The target was a Lar family restriction alleviation protein, or possibly one domain of it. The site lay mostly on its strands and an adjoining loop, where exposed hydrophobic side chains sat among acidic and basic ones.

Target sequence: MELKRCPECGGVATVIHMYDAYDRADFGWDAGCGRYRTGDGLHTKKMKVSGLPSKEKAIEAWNRMADNG

The starting minibinder, 93 residues long: SEELREVVEEIFRAEGNDVEIKVRVWFDEDKGRWLAQVDIKLKSQPEPVRANLLGRSEEQVIAKAVAILREALEDIRREGEIIRRYRPSVIEN

Predicted starting complex, target first:
Amino acid sequence: MELKRCPECGGVATVIHMYDAYDRADFGWDAGCGRYRTGDGLHTKKMKVSGLPSKEKAIEAWNRMADNG
Amino acid sequence: SEELREVVEEIFRAEGNDVEIKVRVWFDEDKGRWLAQVDIKLKSQPEPVRANLLGRSEEQVIAKAVAILREALEDIRREGEIIRRYRPSVIEN
Repeated sequence: MELKRCPECGGVATVIHMYDAYDRADFGWDAGCGRYRTGDGLHTKKMKVSGLPSKEKAIEAWNRMADNG
Repeated sequence: SEELREVVEEIFRAEGNDVEIKVRVWFDEDKGRWLAQVDIKLKSQPEPVRANLLGRSEEQVIAKAVAILREALEDIRREGEIIRRYRPSVIEN
């Protein structure tokens, strides 16, 4: 399953497991625009989804958001 | 942070040009927590070691980052490599 591009900037999206390596605490999976996440300052909307229970669910949630705008 | 700078310098003294270290710290509004991301890349290892850390304050998440880096330094001194204990996933389109 592929990540759709960011609907705001057209940039590449990524998925990441938000796992706290020190406390071994799982905060779920995030997916979103790579440029939004790095704080490029050019986005006007929140271009990510957070806290999904799996990689696949994070990708699905992001792609659904990207389709709806 | 002085502790963060000190441990980074110690790792560079141990590995010189054979190591790259990146530490990013920011507040994540969705999680209501501070995040730190630590990336350590040794030339001798094909994959960088990447650890995500969350905390209730900037100071707390930096302290966690320092602990991760000190553990990496010990691994380097003892084993000549960083033992992989942390695996954040990143997939690019």

Every structure and every effect on binding described here was computed rather than measured.

In the starting model, the binder's third strand ran beside the target loop carrying Ala21 and Tyr22, and its second helix also rested on Tyr22. Binder residues 28 to 35 faced the target's Met18, Phe27, Asp30, Lys46 and Lys48, while the binder's tail lay along target residues 14 to 16. Each step mutated the best binder so far, called the parent.

Step 1 changed leucine 54 to tryptophan and lysine 64 to serine, and was predicted to diminish binding. Leu54, on the third strand, had rested against the target's Asp20 and Phe27, while Lys64, on the second helix, formed salt bridges with target Asp20 and Asp23. The variant could not be placed reliably. Either added bulk or lost charge could have been responsible.

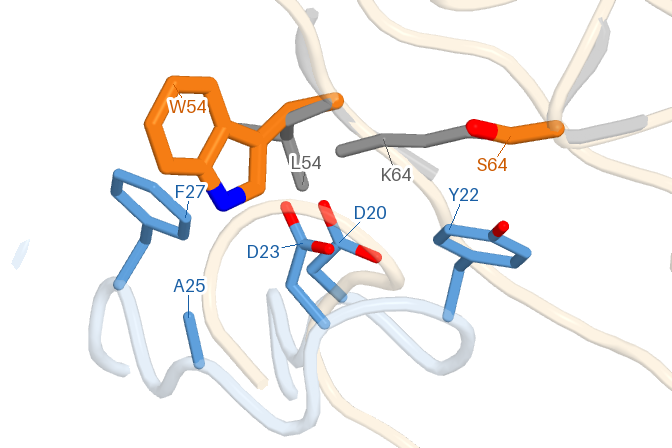
Leucine 54 to tryptophan and lysine 64 to serine, overlaid on the parent's pose, with old side chains gray, new ones orange and target residues, including Asp20, Asp23 and Phe27, blue. In every panel, a dashed line is a polar contact in that particular model; the description keeps to bonds found in a majority of the models.

In step 2, lysine 31 to valine gave a design predicted to bind more weakly. This loop lysine had lain across the target's Met18 and Phe27 and paired with its Asp30. No dependable pose emerged, but a short, neutral valine probably lacked the reach and charge for that double role.

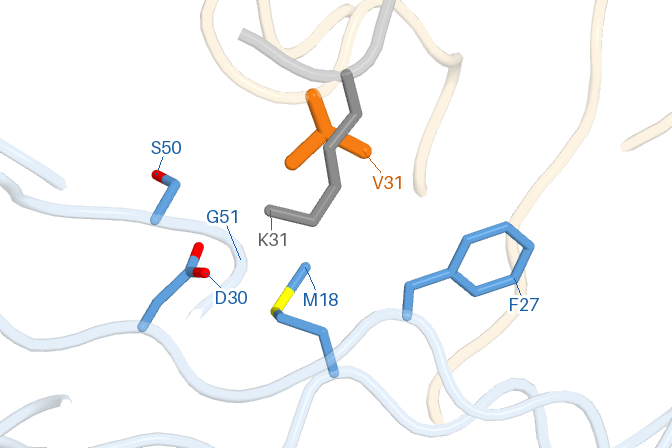
Lysine 31 to valine, beside target Met18, Phe27 and Asp30.

Step 3 combined alanine 51 to methionine with asparagine 52 to aspartate, and predicted binding diminished. On the third strand, Ala51 had only grazed target Ala21, whereas Asn52 hydrogen-bonded to the backbone of target His17 and Ala21. Aspartate cannot donate a side-chain hydrogen bond as asparagine can, and methionine needs more room, but the variant's placement was uncertain and neither mutation was tested alone.

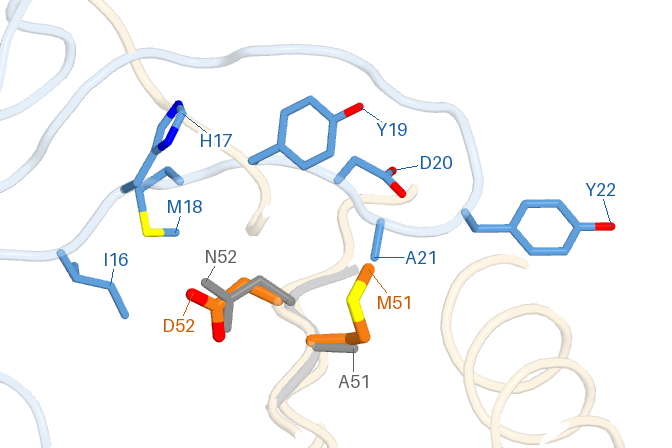
Alanine 51 to methionine and asparagine 52 to aspartate, overlaid on the parent's pose near target His17 and Ala21.

Step 4, asparagine 93 to tyrosine, left predicted binding about the same. The binder's terminal residue gave up a hydrogen bond and packing with target Leu3 and leaned on target Val12 instead. Its neighbors also swapped partners, suggesting an adaptable tail. The parent was kept.

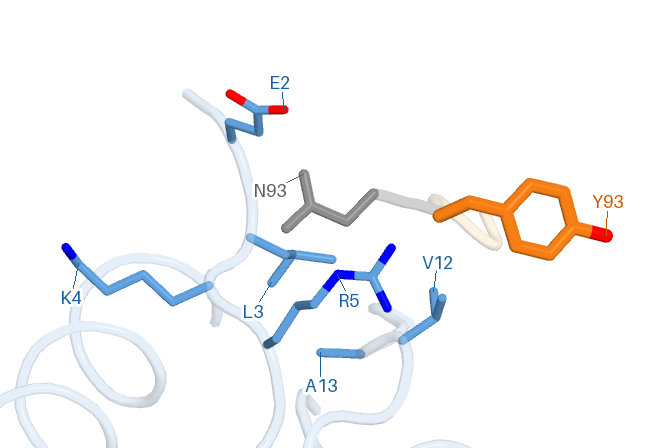
Asparagine 93 to tyrosine, near target Leu3 and Val12.

Lysine 64 to glutamine, in step 5, was predicted to diminish binding. The lysine had lain against target Tyr22 while bridging Asp20 and Asp23. Glutamine is fairly long and polar but uncharged, so the loss of those salt bridges was a likely cause, though there was no reliable structure to confirm it.

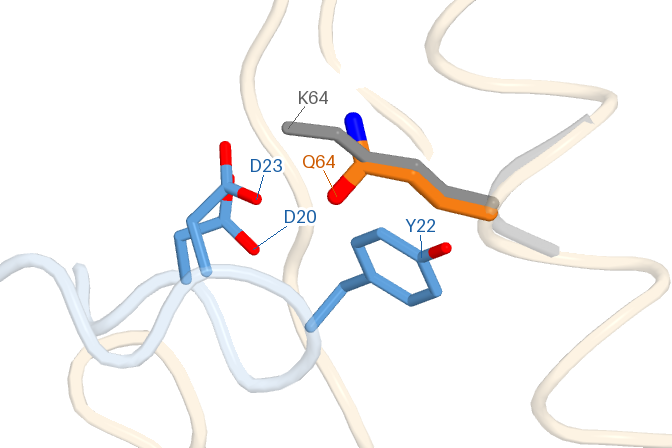
Lysine 64 to glutamine, overlaid on the parent's pose beside target Asp20, Tyr22 and Asp23.

Step 6 changed lysine 64 to arginine and glutamate 92 to alanine, and the variant was predicted to bind more weakly. Its position on the target was unresolved. Arginine preserved the charge that had faced the target's aspartates, so its broader tip may have fitted poorly. Alternatively, the tail may have missed the contact between Glu92 and target Thr14.

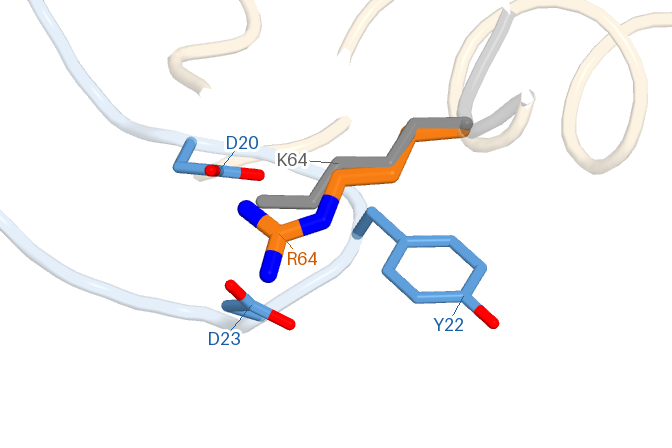
Lysine 64 to arginine, overlaid on the parent's pose beside target Asp20, Tyr22 and Asp23.

In step 7, aspartate 30 to glutamine and alanine 67 to tryptophan were together predicted to diminish binding. The binder's Asp30, in a loop, had paired with target Lys46 and Lys48 and hydrogen-bonded to Ser50. Ala67, on the second helix, had sat against target Tyr22. Without a trustworthy pose, lost charge and crowding both remained plausible causes.

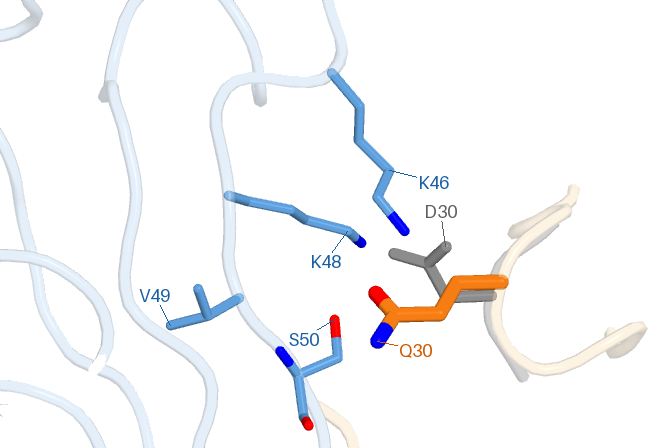
Aspartate 30 to glutamine, overlaid on the parent's pose near target Lys46, Lys48 and Ser50.

Step 8 paired aspartate 30 to asparagine with lysine 31 to methionine, and the prediction was again for weaker binding. Both replacements roughly preserved shape while removing charge. The variant found no clear placement, but the result suggested that this loop needed its salt bridges to the target's lysines, to the target's Asp30, or to both.

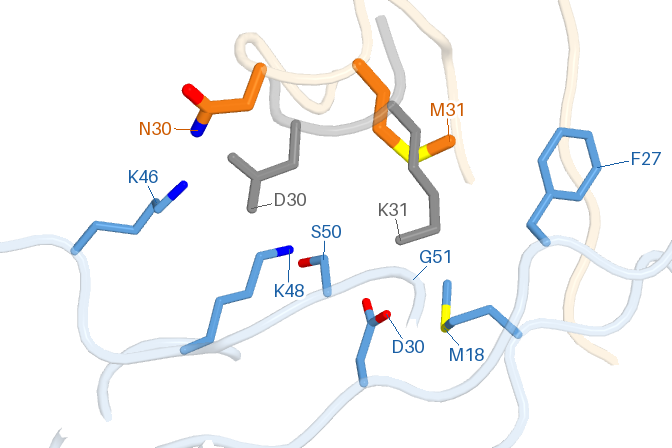
Aspartate 30 to asparagine and lysine 31 to methionine, overlaid on the parent's pose near target Asp30, Lys46 and Lys48.

Arginine 33 to serine and serine 89 to tyrosine, in step 9, made little difference to predicted binding. Position 33, on the second strand, lost its hold on target Phe27, while Tyr89 settled against target Ile16, which the serine had only brushed. The tail also gained salt bridges to target Asp26 and Lys55 and shed some packing. Gains and losses may have cancelled, and neither mutation was kept.

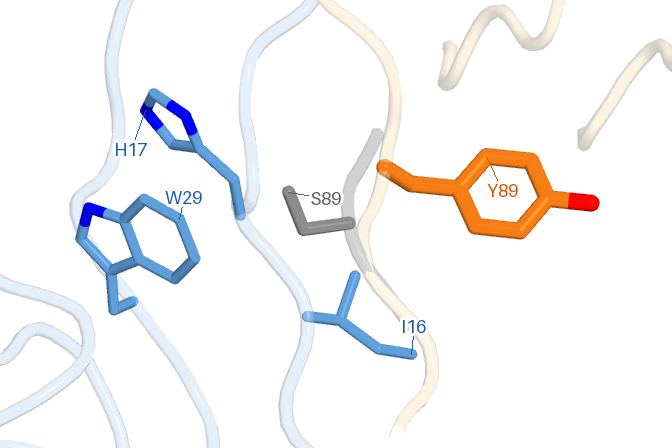
Serine 89 to tyrosine, beside target Ile16, His17 and Trp29.

Step 10, aspartate 30 to glutamate with leucine 54 to isoleucine, was predicted to diminish binding. Glutamate lengthened the side chain that had met the target's lysines, and isoleucine moved the branch point of the one that had met its Asp20 and Phe27. The complex could not be modelled with confidence, but at least one position seemed sensitive to exact shape.

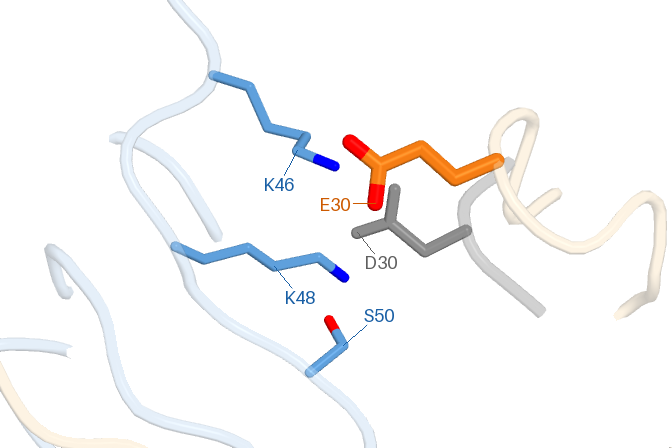
Aspartate 30 to glutamate, overlaid on the parent's pose near target Lys46, Lys48 and Ser50.

Step 11, lysine 31 to arginine, was predicted to boost binding. Arginine retained the contact with target Met18 and the salt bridge to target Asp30, and added a hydrogen bond to the backbone of target Phe27. Its guanidinium group can donate to several partners at once, which probably outweighed its closeness to the target's positive Lys48. This variant became the parent.

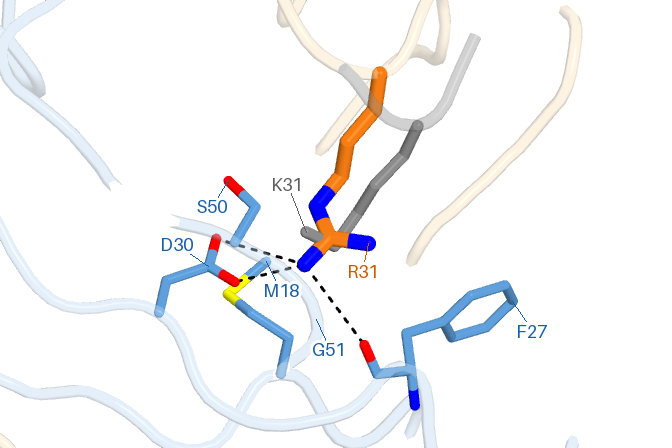
Lysine 31 to arginine, beside target Met18, Phe27 and Asp30.

With glutamate 92 to valine in step 12, predicted binding was essentially unchanged. In this parent the tail glutamate only skimmed target Ala13 and Thr14, and valine stayed just as marginal beside Thr14, so there was apparently little to lose. The mutation was set aside.

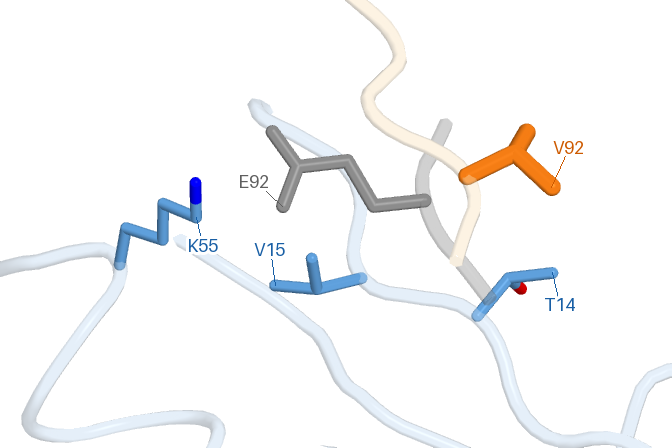
Glutamate 92 to valine, near target Thr14, Val15 and Lys55.

Step 13 changed leucine 53 to glutamate, and the design was predicted to bind far more weakly. From the third strand, Leu53 had nestled against the target's Ala21 and Tyr22. No credible pose remained, probably because a negative charge suited neither that nonpolar contact nor the target's nearby Asp20 and Asp23.

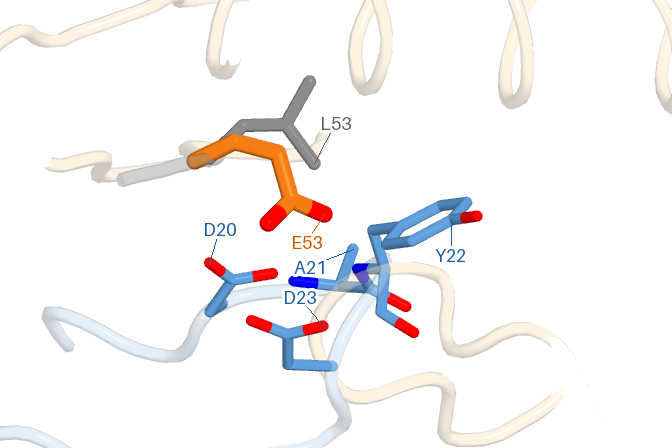
Leucine 53 to glutamate, overlaid on the parent's pose beside target Asp20, Ala21, Tyr22 and Asp23.

Asparagine 93 to methionine, in step 14, was predicted to leave binding much as it was. The asparagine had made only glancing contacts in this parent, and methionine rested on target Val12. As with tyrosine earlier, covering that residue seemed to earn little, and the parent stayed.

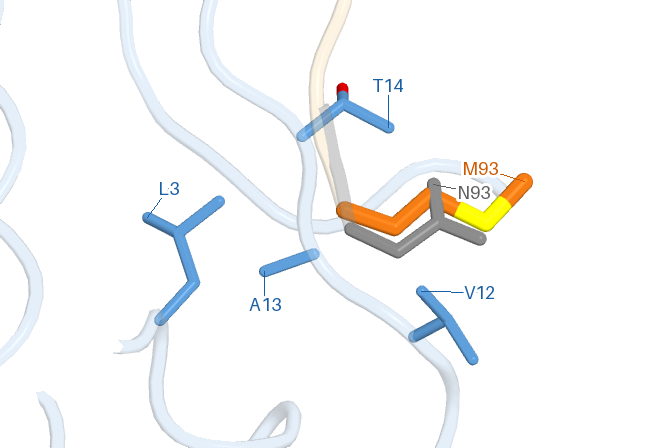
Asparagine 93 to methionine, near target Leu3, Val12 and Ala13.

Step 15 combined arginine 24 to glutamate with leucine 35 to valine, and was predicted to boost binding greatly. On the first strand, Arg24 had scarcely reached target Thr38, whereas Glu24 formed a salt bridge with target Arg37, which the binder's Trp26 now also touched. On the second strand, Val35 kept leucine's contact with target Met18. The charge reversal offered the more visible explanation, but the mutations were not separated. Both were carried forward.

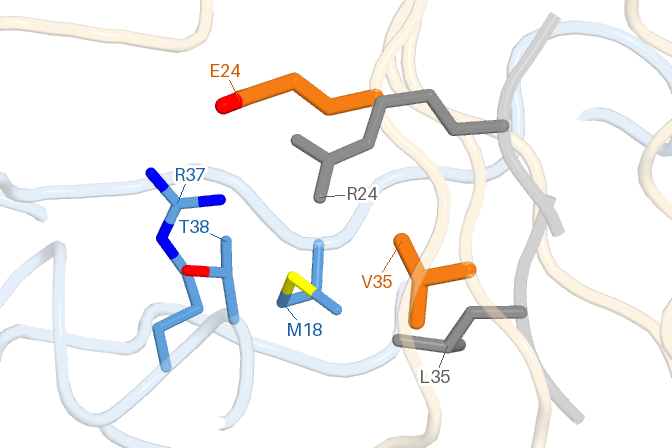
Arginine 24 to glutamate and leucine 35 to valine, with target Met18, Arg37 and Thr38.

In step 16, tyrosine 86 to phenylalanine produced a design predicted to bind far more tightly. The tyrosine, in the tail, had touched target Ala21, yet phenylalanine made no lasting contact with the target. Instead, binder Arg85 lay against Ala21 and hydrogen-bonded to its backbone, and binder Trp26 reached target Ile16. The tail also lost a salt bridge to target Asp26 and backbone hydrogen bonds to Val15 and His17. Removing the hydroxyl may have let the tail resettle, though these exchanges did not clearly explain so large a gain. The mutation joined the parent.

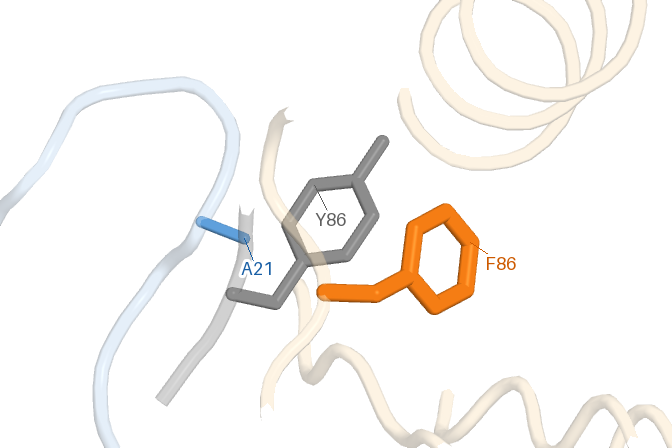
Tyrosine 86 to phenylalanine, near target Ala21.

Step 17, aspartate 28 to leucine, was predicted to diminish binding sharply. On the first strand, Asp28 had paired with target Lys48 despite lying near the target's like-charged Asp30. Leucine leaned on target Met18 and Arg37 instead, and binder Glu29 gained contacts with target residues 37 to 39. Meanwhile, the binder's Glu24 and Trp26 lost target Arg37, and its Asp30 lost target Lys46. The new packing apparently came at the expense of a more valuable charged network, and the mutation was dropped.

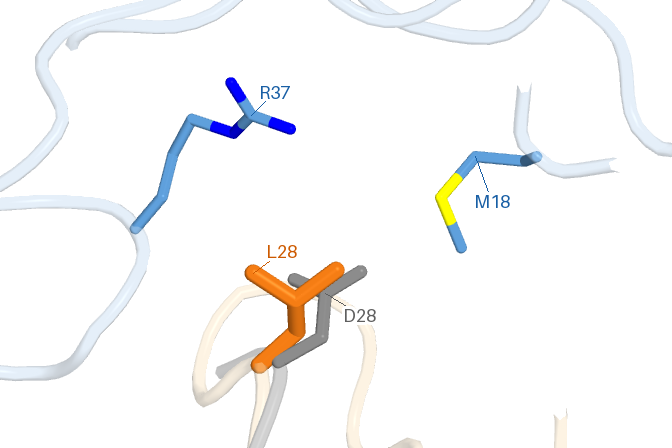
Aspartate 28 to leucine, with the parent overlaid on the new pose near target Met18 and Arg37.

The best design was the one from step 16, carrying arginine 24 to glutamate, lysine 31 to arginine, leucine 35 to valine and tyrosine 86 to phenylalanine. It was predicted to bind far more tightly than the start, and its interface was modelled with confidence.

Its sequence: SEELREVVEEIFRAEGNDVEIKVEVWFDEDRGRWVAQVDIKLKSQPEPVRANLLGRSEEQVIAKAVAILREALEDIRREGEIIRRFRPSVIEN

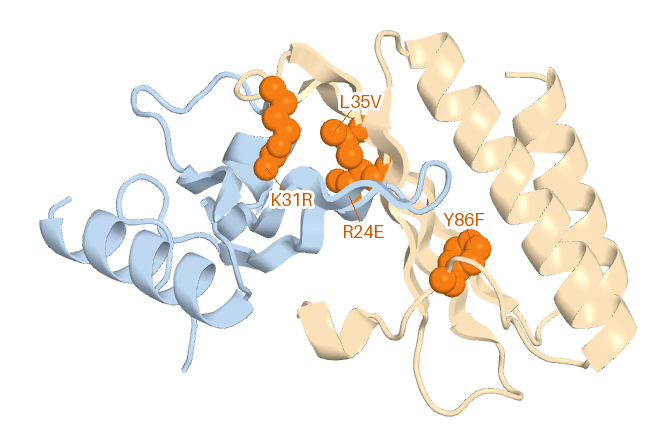
The whole final complex, with the target pale blue, the binder pale orange and side chains that differ from the start as orange spheres.

Around the target's Ala21 and Tyr22, the predictions favored a binder with hydrogen bonds from Asn52, hydrophobic leucines at 53 and 54, nonpolar support from Ala67 and Ile68, and a lysine at 64 to meet target Asp20 and Asp23. Of these, only positions 53 and 64 were tested alone.

Across the rest of the site, they favored complementary charges: arginine at 31 for target Asp30, aspartates at 28 and 30 for the target's lysines, and glutamate at 24 for target Arg37. That glutamate came together with valine at 35 against target Met18, while binder Trp26 covered target Ile16 and Arg37. In the tail, phenylalanine was preferred to tyrosine at 86, and single mutations at 92 and 93 mattered little. The predictions argued most strongly against an acid at 53 or a hydrophobic replacement for Asp28, and also against removing the positive charge at 31 or 64.